# Mutating a nanobody against an Amycolatopsis anti-sigma factor antagonist

The nanobody covered a largely helical surface of the anti-sigma factor antagonist from Amycolatopsis, where a hydrophobic patch lay beside a pair of arginines. All structures and binding outcomes described here were computed, and none was measured in an assay.

Target sequence: MRVGHPAPGTAVVEVSGEVDLATAPRLAEVVEARMRSTVGLVIVDLRKTTFLGVAGLRVLIRSKLLAAGAGKDFYVDPGSAPTVRRLFALFPLDCVRPGAAEGLTEIPLPRPAEQP

Starting nanobody: QVQLVESGGGSVQAGGSLRLSCAASGTTVSDLMFGWFRQAPGKEREGVAALSYEDGHTYYADSVKGRFTVSLDNAKNTVYLQMNSLKPEDTALYYCAALDEYSYDSGTRSIKPYWGQGTQVTVSA

Modelled complex:
């Protein structure tokens, strides 16, 4: 993970690779440190993320709540990876940037009859 | 194994109410992230509501805000969808789905939710 400050008062947490049960705690730690800083806007950038699991999704949900409590704005850029976009189609968050939701209805979801 | 069983569907006149249930087994319901989905004939499946109890998060589609409420009963290991002020356009097959940290297919590296079988809701004018 990499943290950037592309503008005054803005922190961007750039995530690459997989966010799963093993790596999600590191994402939480990085985002929480930004919530304690003086920035007014925190963005989690998933454009280089290849997989986002439930553990990562929980971090994003909790980060949104933490930002609200700290009086900060919080957004997520989901990028284009199908697995990431499919997770947000299954569990929508209102902090995902609006343009990033484009095409989510086109991603196939498992049919209920195909479950074990 | 996590299993989900929906119940509570049926037929009702417009303006009426129904409560759907999604009973979970094989896990503790408070550990799961739940979604309610619906699919009308000839339409794409859409998310209706979501609940993550431990994270304090709820979501409602704009079309149901103010009319539908999702809740959880830990003692019964069950999630509910209370549907009030029902309209004919709410007619659909309703599904619950759940996710946990293990809801993925390592072969495809993709999320694999637990799905219920669905319950039919029909709202007549």
């Amino acid at each position: 993970m990499r943290v950037g400050h592309p503008a005054p008062g803005t922190a961007v947490v750039e995530v690459s690779g997989e966010v799963d049960l093993a790596t999600a705690p590191r994402l939480a730690e990085v985002v929480e440190a930004r919530m304690r800083s003086t920035v007014g806007l925190v963005i989690v950038d998933l454009r280089k993320t290849t997989f986002l699991g439930v553990a990562g999704l929980r971090v994003l949900i909790r980060s949104k709540l933490l930002a609200a409590g700290a009086g900060k704005d919080f957004y997520v850029d989901p990028g284009s990876a199908p697995t990431v976009r499919r997770l947000f189609a299954l569990f929508p968050l209102d902090c995902v940037r609006p343009g990033a939701a484009e095409g989510l209805t086109e991603i196939p979801l498992p049919r209920p009859a195909e479950q074990p | 194994q996590v299993q989900l069983v929906e119940s509570g569907g049926g037929s009702v006149q417009a303006g009426g109410s129904l409560r759907l249930s999604c009973a979970a087994s094989g896990t503790t319901v408070s550990d799961l992230m739940f979604g309610w989905f619906r699919q009308a004939p000839g339409k794409e499946r859409e998310g209706v509501a979501a609940l993550s109890y431990e994270d304090g998060h709820t979501y409602y589609a704009d079309s149901v805000k103010g009319r539908f409420t999702v809740s959880l009963d830990n003692a019964k290991n069950t999630v509910y969808l209370q549907m009030n002020s029902l309209k004919p356009e709410d007619t659909a097959l309703y599904y619950c789905a759940a996710l946990d940290e293990y809801s993925y297919d390592s072969g495809t590296r993709s999320i694999k939710p637990y799905w219920g079988q669905g319950t039919q809701v029909t709202v007549s004018a």

Numbering runs sequentially along each chain, without an antibody scheme. Every mutation was in the nanobody and was made on the current lead, initially the starting design.

## S52T

S52, in CDR2, only grazed target R58 and F91. Judged against the current lead, the variant's predicted hold was looser. No reliable pose emerged, so the contacts offered no explanation.

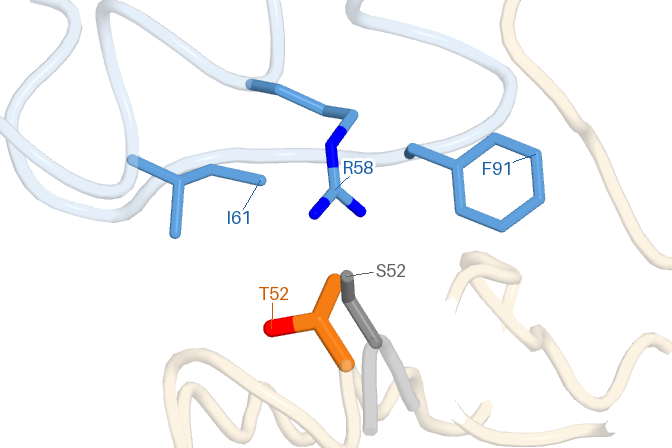
S52T near target R58, I61 and F91, with the old side chain gray, the new one orange and target residues blue. Dashes in these pictures mark polar contacts in a single prediction; some don't hold up in repeat predictions, and the text doesn't count them.

## D55S

D55, in CDR2, formed salt bridges with target R58 and R62 and packed against I61 and R62. With serine there, predicted binding deteriorated. S55 merely brushed target I61 and L65, and losing the negative charge beside two arginines was the likely cost.

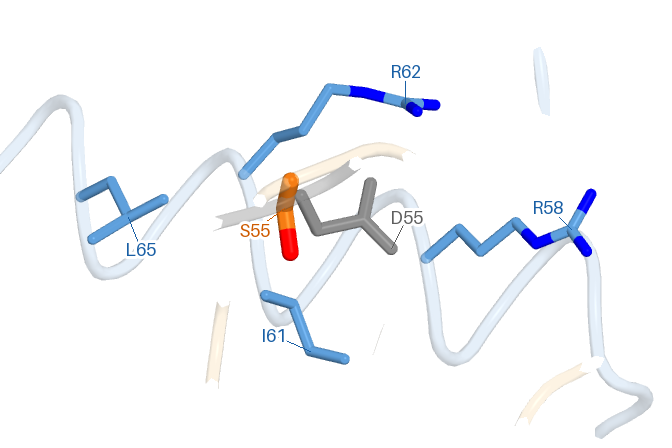
D55S with target R58, I61, R62 and L65.

## D55E/L99Y/D100E

D55 bridged the target's arginine pair, while in CDR3, L99 packed against target V54 and D100 hardly reached it. The computed change in binding was a large decrease. The variant had no dependable pose, and no single mutation could be blamed.

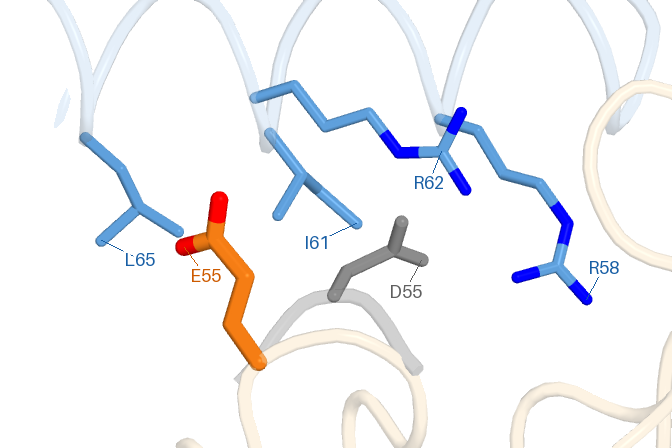
D55E, overlaid on the earlier design's pose, with target R58, I61, R62 and L65.

## H57Y/E101D/R109K

H57, in CDR2, rested on target I61, F91 and L93. In CDR3, E101 touched target V54 and paired with R58, and R109 paired with target E18. The variant's predicted affinity came out ahead, and it became the current lead.

Y57 kept the histidine's contacts, reached target K64 and hydrogen-bonded to the backbone of P92 and D94. D101 and K109 preserved their salt bridges, with D101 leaving target V54 and K109 adding packing on E18 and F51. Framework R45 stopped packing on target L109. The tyrosine's extra reach plausibly helped, but the three mutations shared the credit.

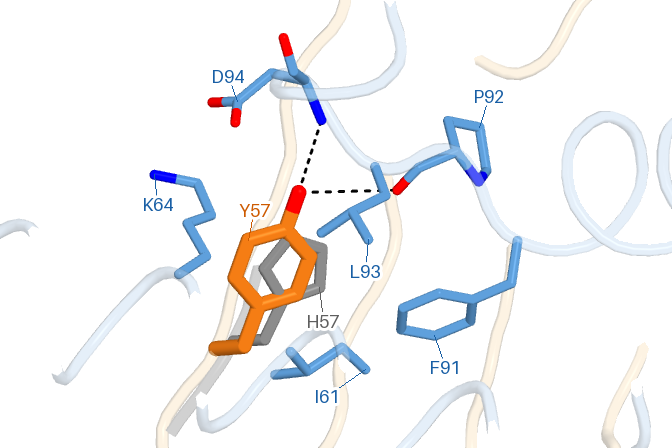
H57Y with target I61, K64, F91, P92, L93 and D94.

## D55E

D55 still paired with target R58 and R62. With glutamate alone substituted, the modelled hold was firmer, and this variant became the current lead.

E55 kept both salt bridges and added packing on target R58, although nanobody E54 lost its bridge to that arginine and K109 left target F51. The extra methylene probably let the acid lie along the arginines. This suggested that L99Y or D100E had hurt the earlier triple variant, though the background differed.

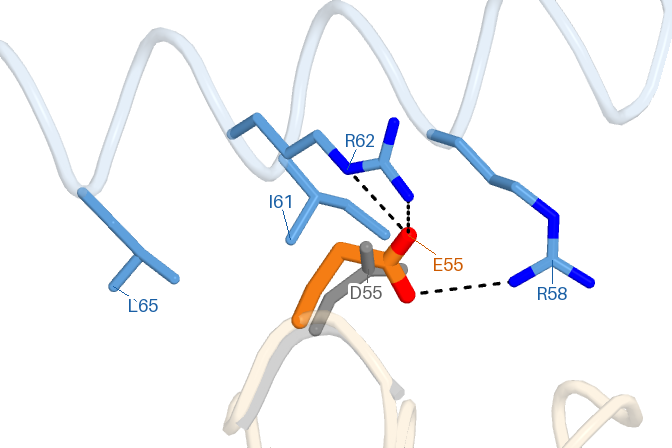
D55E with target R58, I61, R62 and L65.

## Y59F

Y59, in CDR2, packed against target P92. Predicted binding held steady without the hydroxyl, and the current lead was kept. F59 made the same contact, so the ring appeared sufficient.

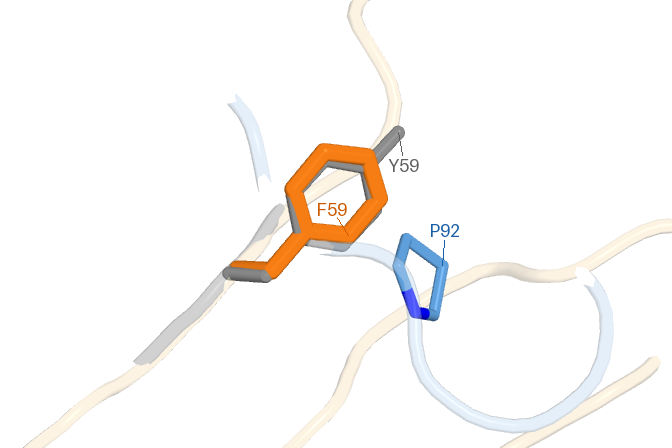
Y59F with target P92.

## M33W

M33, in CDR1, lay against target L57, R58 and F91. Tryptophan brought a large decrease in predicted binding. W33 touched target L57, I61 and F91 but not R58. Although nanobody L99 gained contact with F91, S52 and Y57 lost it, and P113 came off target L90. The bulky indole probably crowded its neighbors off the patch.

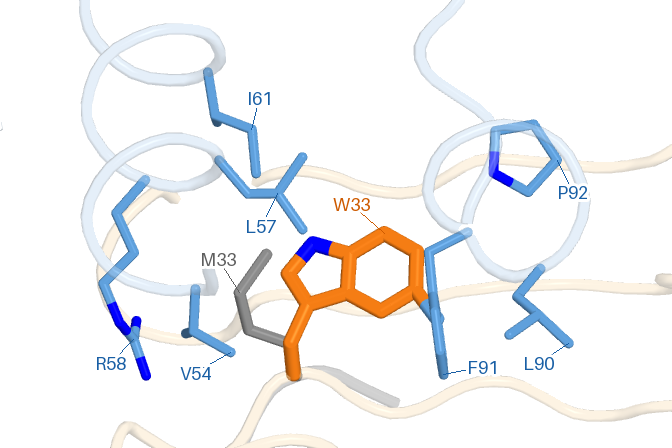
M33W with target V54, L57, R58, I61, L90, F91 and P92.

## P113R

P113, in CDR3, packed on target L90. The variant's computed affinity came out even, leaving the current lead in place. R113 also packed on L90, presumably through its aliphatic stem.

Gains and losses elsewhere may have cancelled. Nanobody M33 gained target V54, L99 moved from V54 to L90, D101 traded its R58 salt bridge for a hydrogen bond to the V54 backbone, and Y104 left target F51.

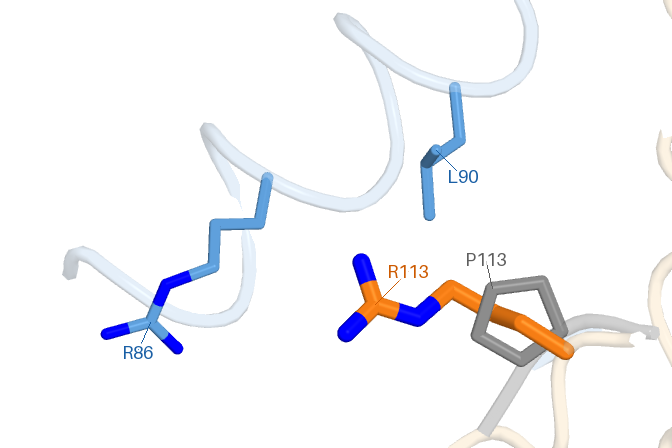
P113R with target R86 and L90.

## Y57S/Y59R/L99V

Y57 spanned target I61, K64, F91 and L93 and bonded to the D94 backbone. Y59 touched target P92, and L99 touched V54. Against the current lead, the predicted hold was far looser.

The pose shifted, with S57 scarcely reaching target I61, R59 lying against D94 and V99 against V54 and F91. Nanobody A50 and S52 lost target F91, and P113 lost L90. Removing two aromatic rings was a plausible cause, though not an isolated one.

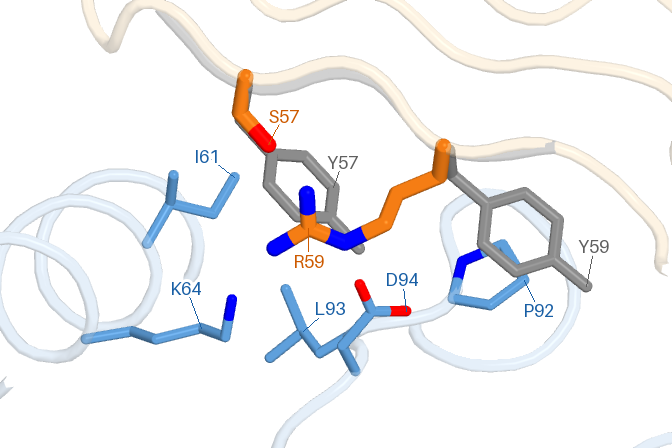
Y57S and Y59R with target I61, K64, P92, L93 and D94, the old binder overlaid on the new pose.

## F34Y/L51Y/P113F

F34 in CDR1 and L51 in CDR2 had only marginal contact with target F91, while P113 sat on L90. Predicted binding deteriorated relative to the current lead. Both tyrosines remained marginal, F113 still met target L90, and nanobody S52 lost F91. These small differences did not explain the decline.

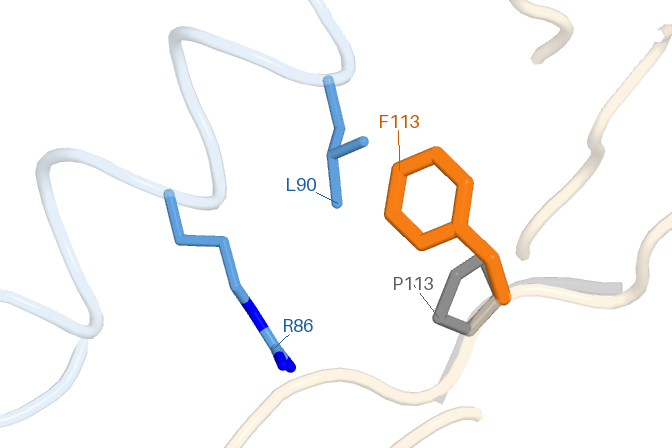
P113F with target R86 and L90.

## E54D/Y57R/I111D

E54, in CDR2, skimmed target R58, and Y57 held its broad footprint around I61. I111, in CDR3, packed on target F51, G53 and L87. The predicted change in binding was a steep decrease. No credible pose was found. Placing charges at two hydrophobic contacts may have been responsible, but the mutations were not separated.

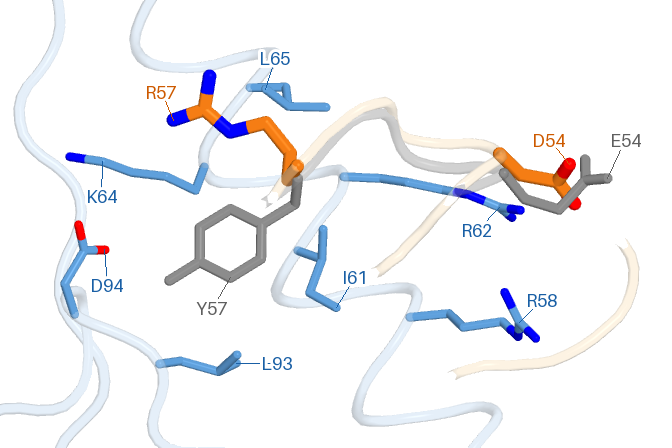
Y57R and E54D with target R58, I61, R62, K64, L65, L93 and D94.

## Y57F

Y57 combined ring packing with a hydrogen bond to the target's D94 backbone. The phenylalanine variant's expected affinity came out behind the current lead's.

The pose moved, and F57 retained only target I61 and L93. Nanobody S52 lost target F91, while M33 gained V54. The hydroxyl therefore seemed to help hold the ring in position.

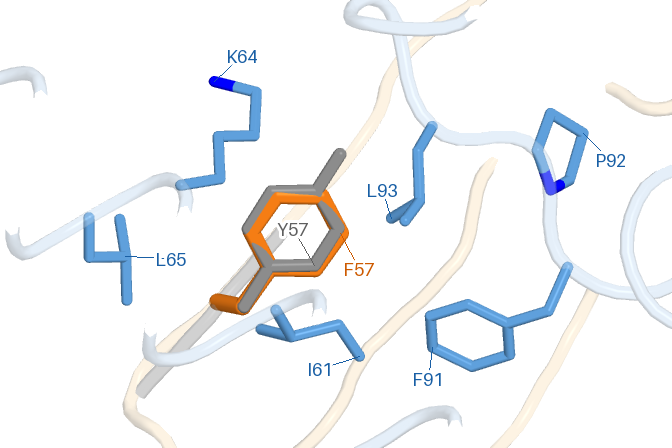
Y57F with target I61, K64, L65, F91, P92 and L93, the old binder overlaid on the new pose.

## Y57N

Y57's ring covered target I61, K64, F91 and L93. With asparagine, the modelled hold was looser. N57 touched target I61 and hydrogen-bonded to K64 but missed F91, L93 and the D94 backbone. A small polar group apparently could not replace the ring.

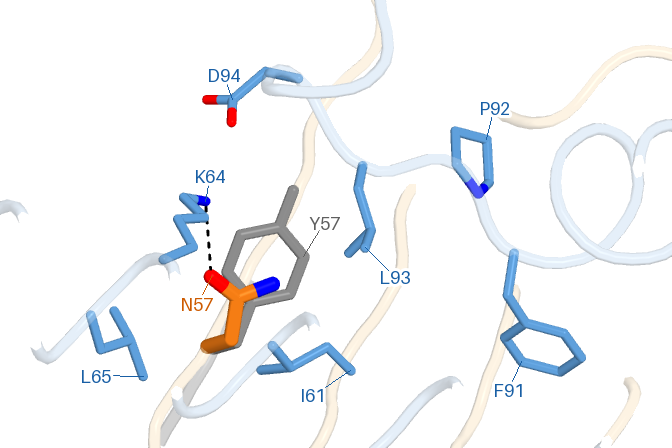
Y57N with target I61, K64, L65, F91, P92, L93 and D94.

## S52T, revisited

In the current lead, S52 packed against target F91. Predicted binding deteriorated with threonine, as it had in the starting design. T52 kept that contact, and nanobody M33 gained target V54. The contacts showed no clear cause, though the added methyl may have fitted poorly.

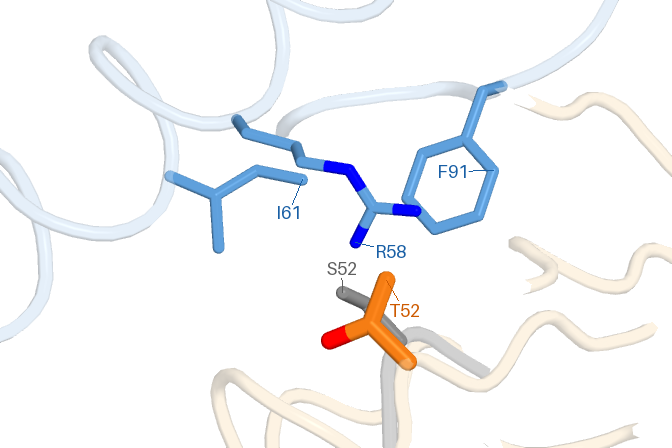
S52T with target R58, I61 and F91.

## M33P

M33 packed on target L57, R58 and F91. The computed change in binding was an increase, and the variant became the current lead.

P33 exchanged target L57 for V54 and kept R58 and F91. Nanobody L99 moved from target V54 onto L90 and F91, and E54 regained the R58 salt bridge as D101 lost it. In contrast to tryptophan, compact proline probably left room for its neighbors to settle, and it may have stiffened CDR1.

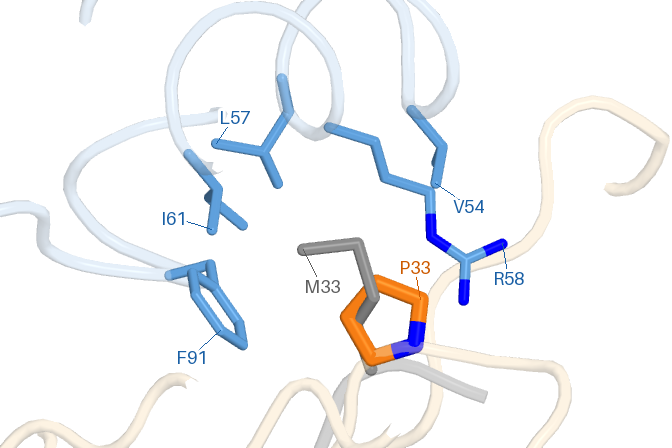
M33P with target V54, L57, R58, I61 and F91.

## M33P/D55E/H57Y/E101D/R109K

The best design carried these five mutations. It was predicted to bind far better than the starting nanobody, with a confidently modelled interface.

Final nanobody: QVQLVESGGGSVQAGGSLRLSCAASGTTVSDLPFGWFRQAPGKEREGVAALSYEEGYTYYADSVKGRFTVSLDNAKNTVYLQMNSLKPEDTALYYCAALDDYSYDSGTKSIKPYWGQGTQVTVSA

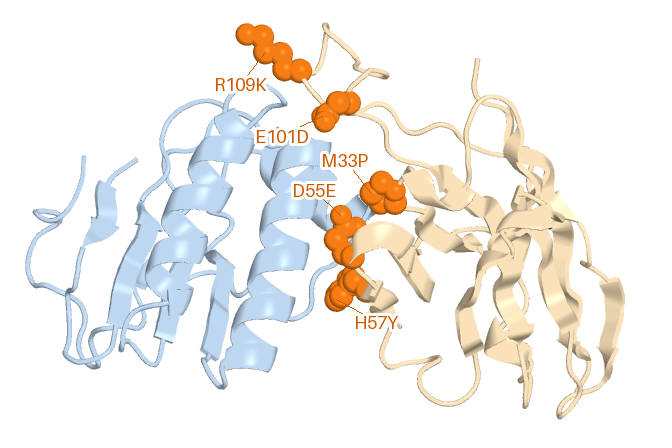
The final complex, with the target pale blue, the nanobody pale orange and side chains differing from the start as orange spheres.

## What the predictions favor

The predictions favored close, nonpolar coverage of the target's hydrophobic patch. In the final design, nanobody P33, A50, S52, Y57 and L99 surrounded target F91, while F37, L99, P113 and W115 covered L90, and I111 met F51, V54 and L87. Position 33 did best with compact proline, and position 52 preferred serine to threonine.

Target R58 and R62 called for an acid at nanobody position 55, preferably glutamate. Position 57 favored tyrosine, combining a ring against target I61, F91 and L93 with a hydroxyl able to reach nearby backbone. Position 59 accepted either tyrosine or phenylalanine, and position 113 tolerated arginine.

The predictions argued against tryptophan at 33, removing the charge at 55, and removing either ring or hydroxyl at 57. Charges at 57 and 111 also looked unfavorable, although they were tried only in combination.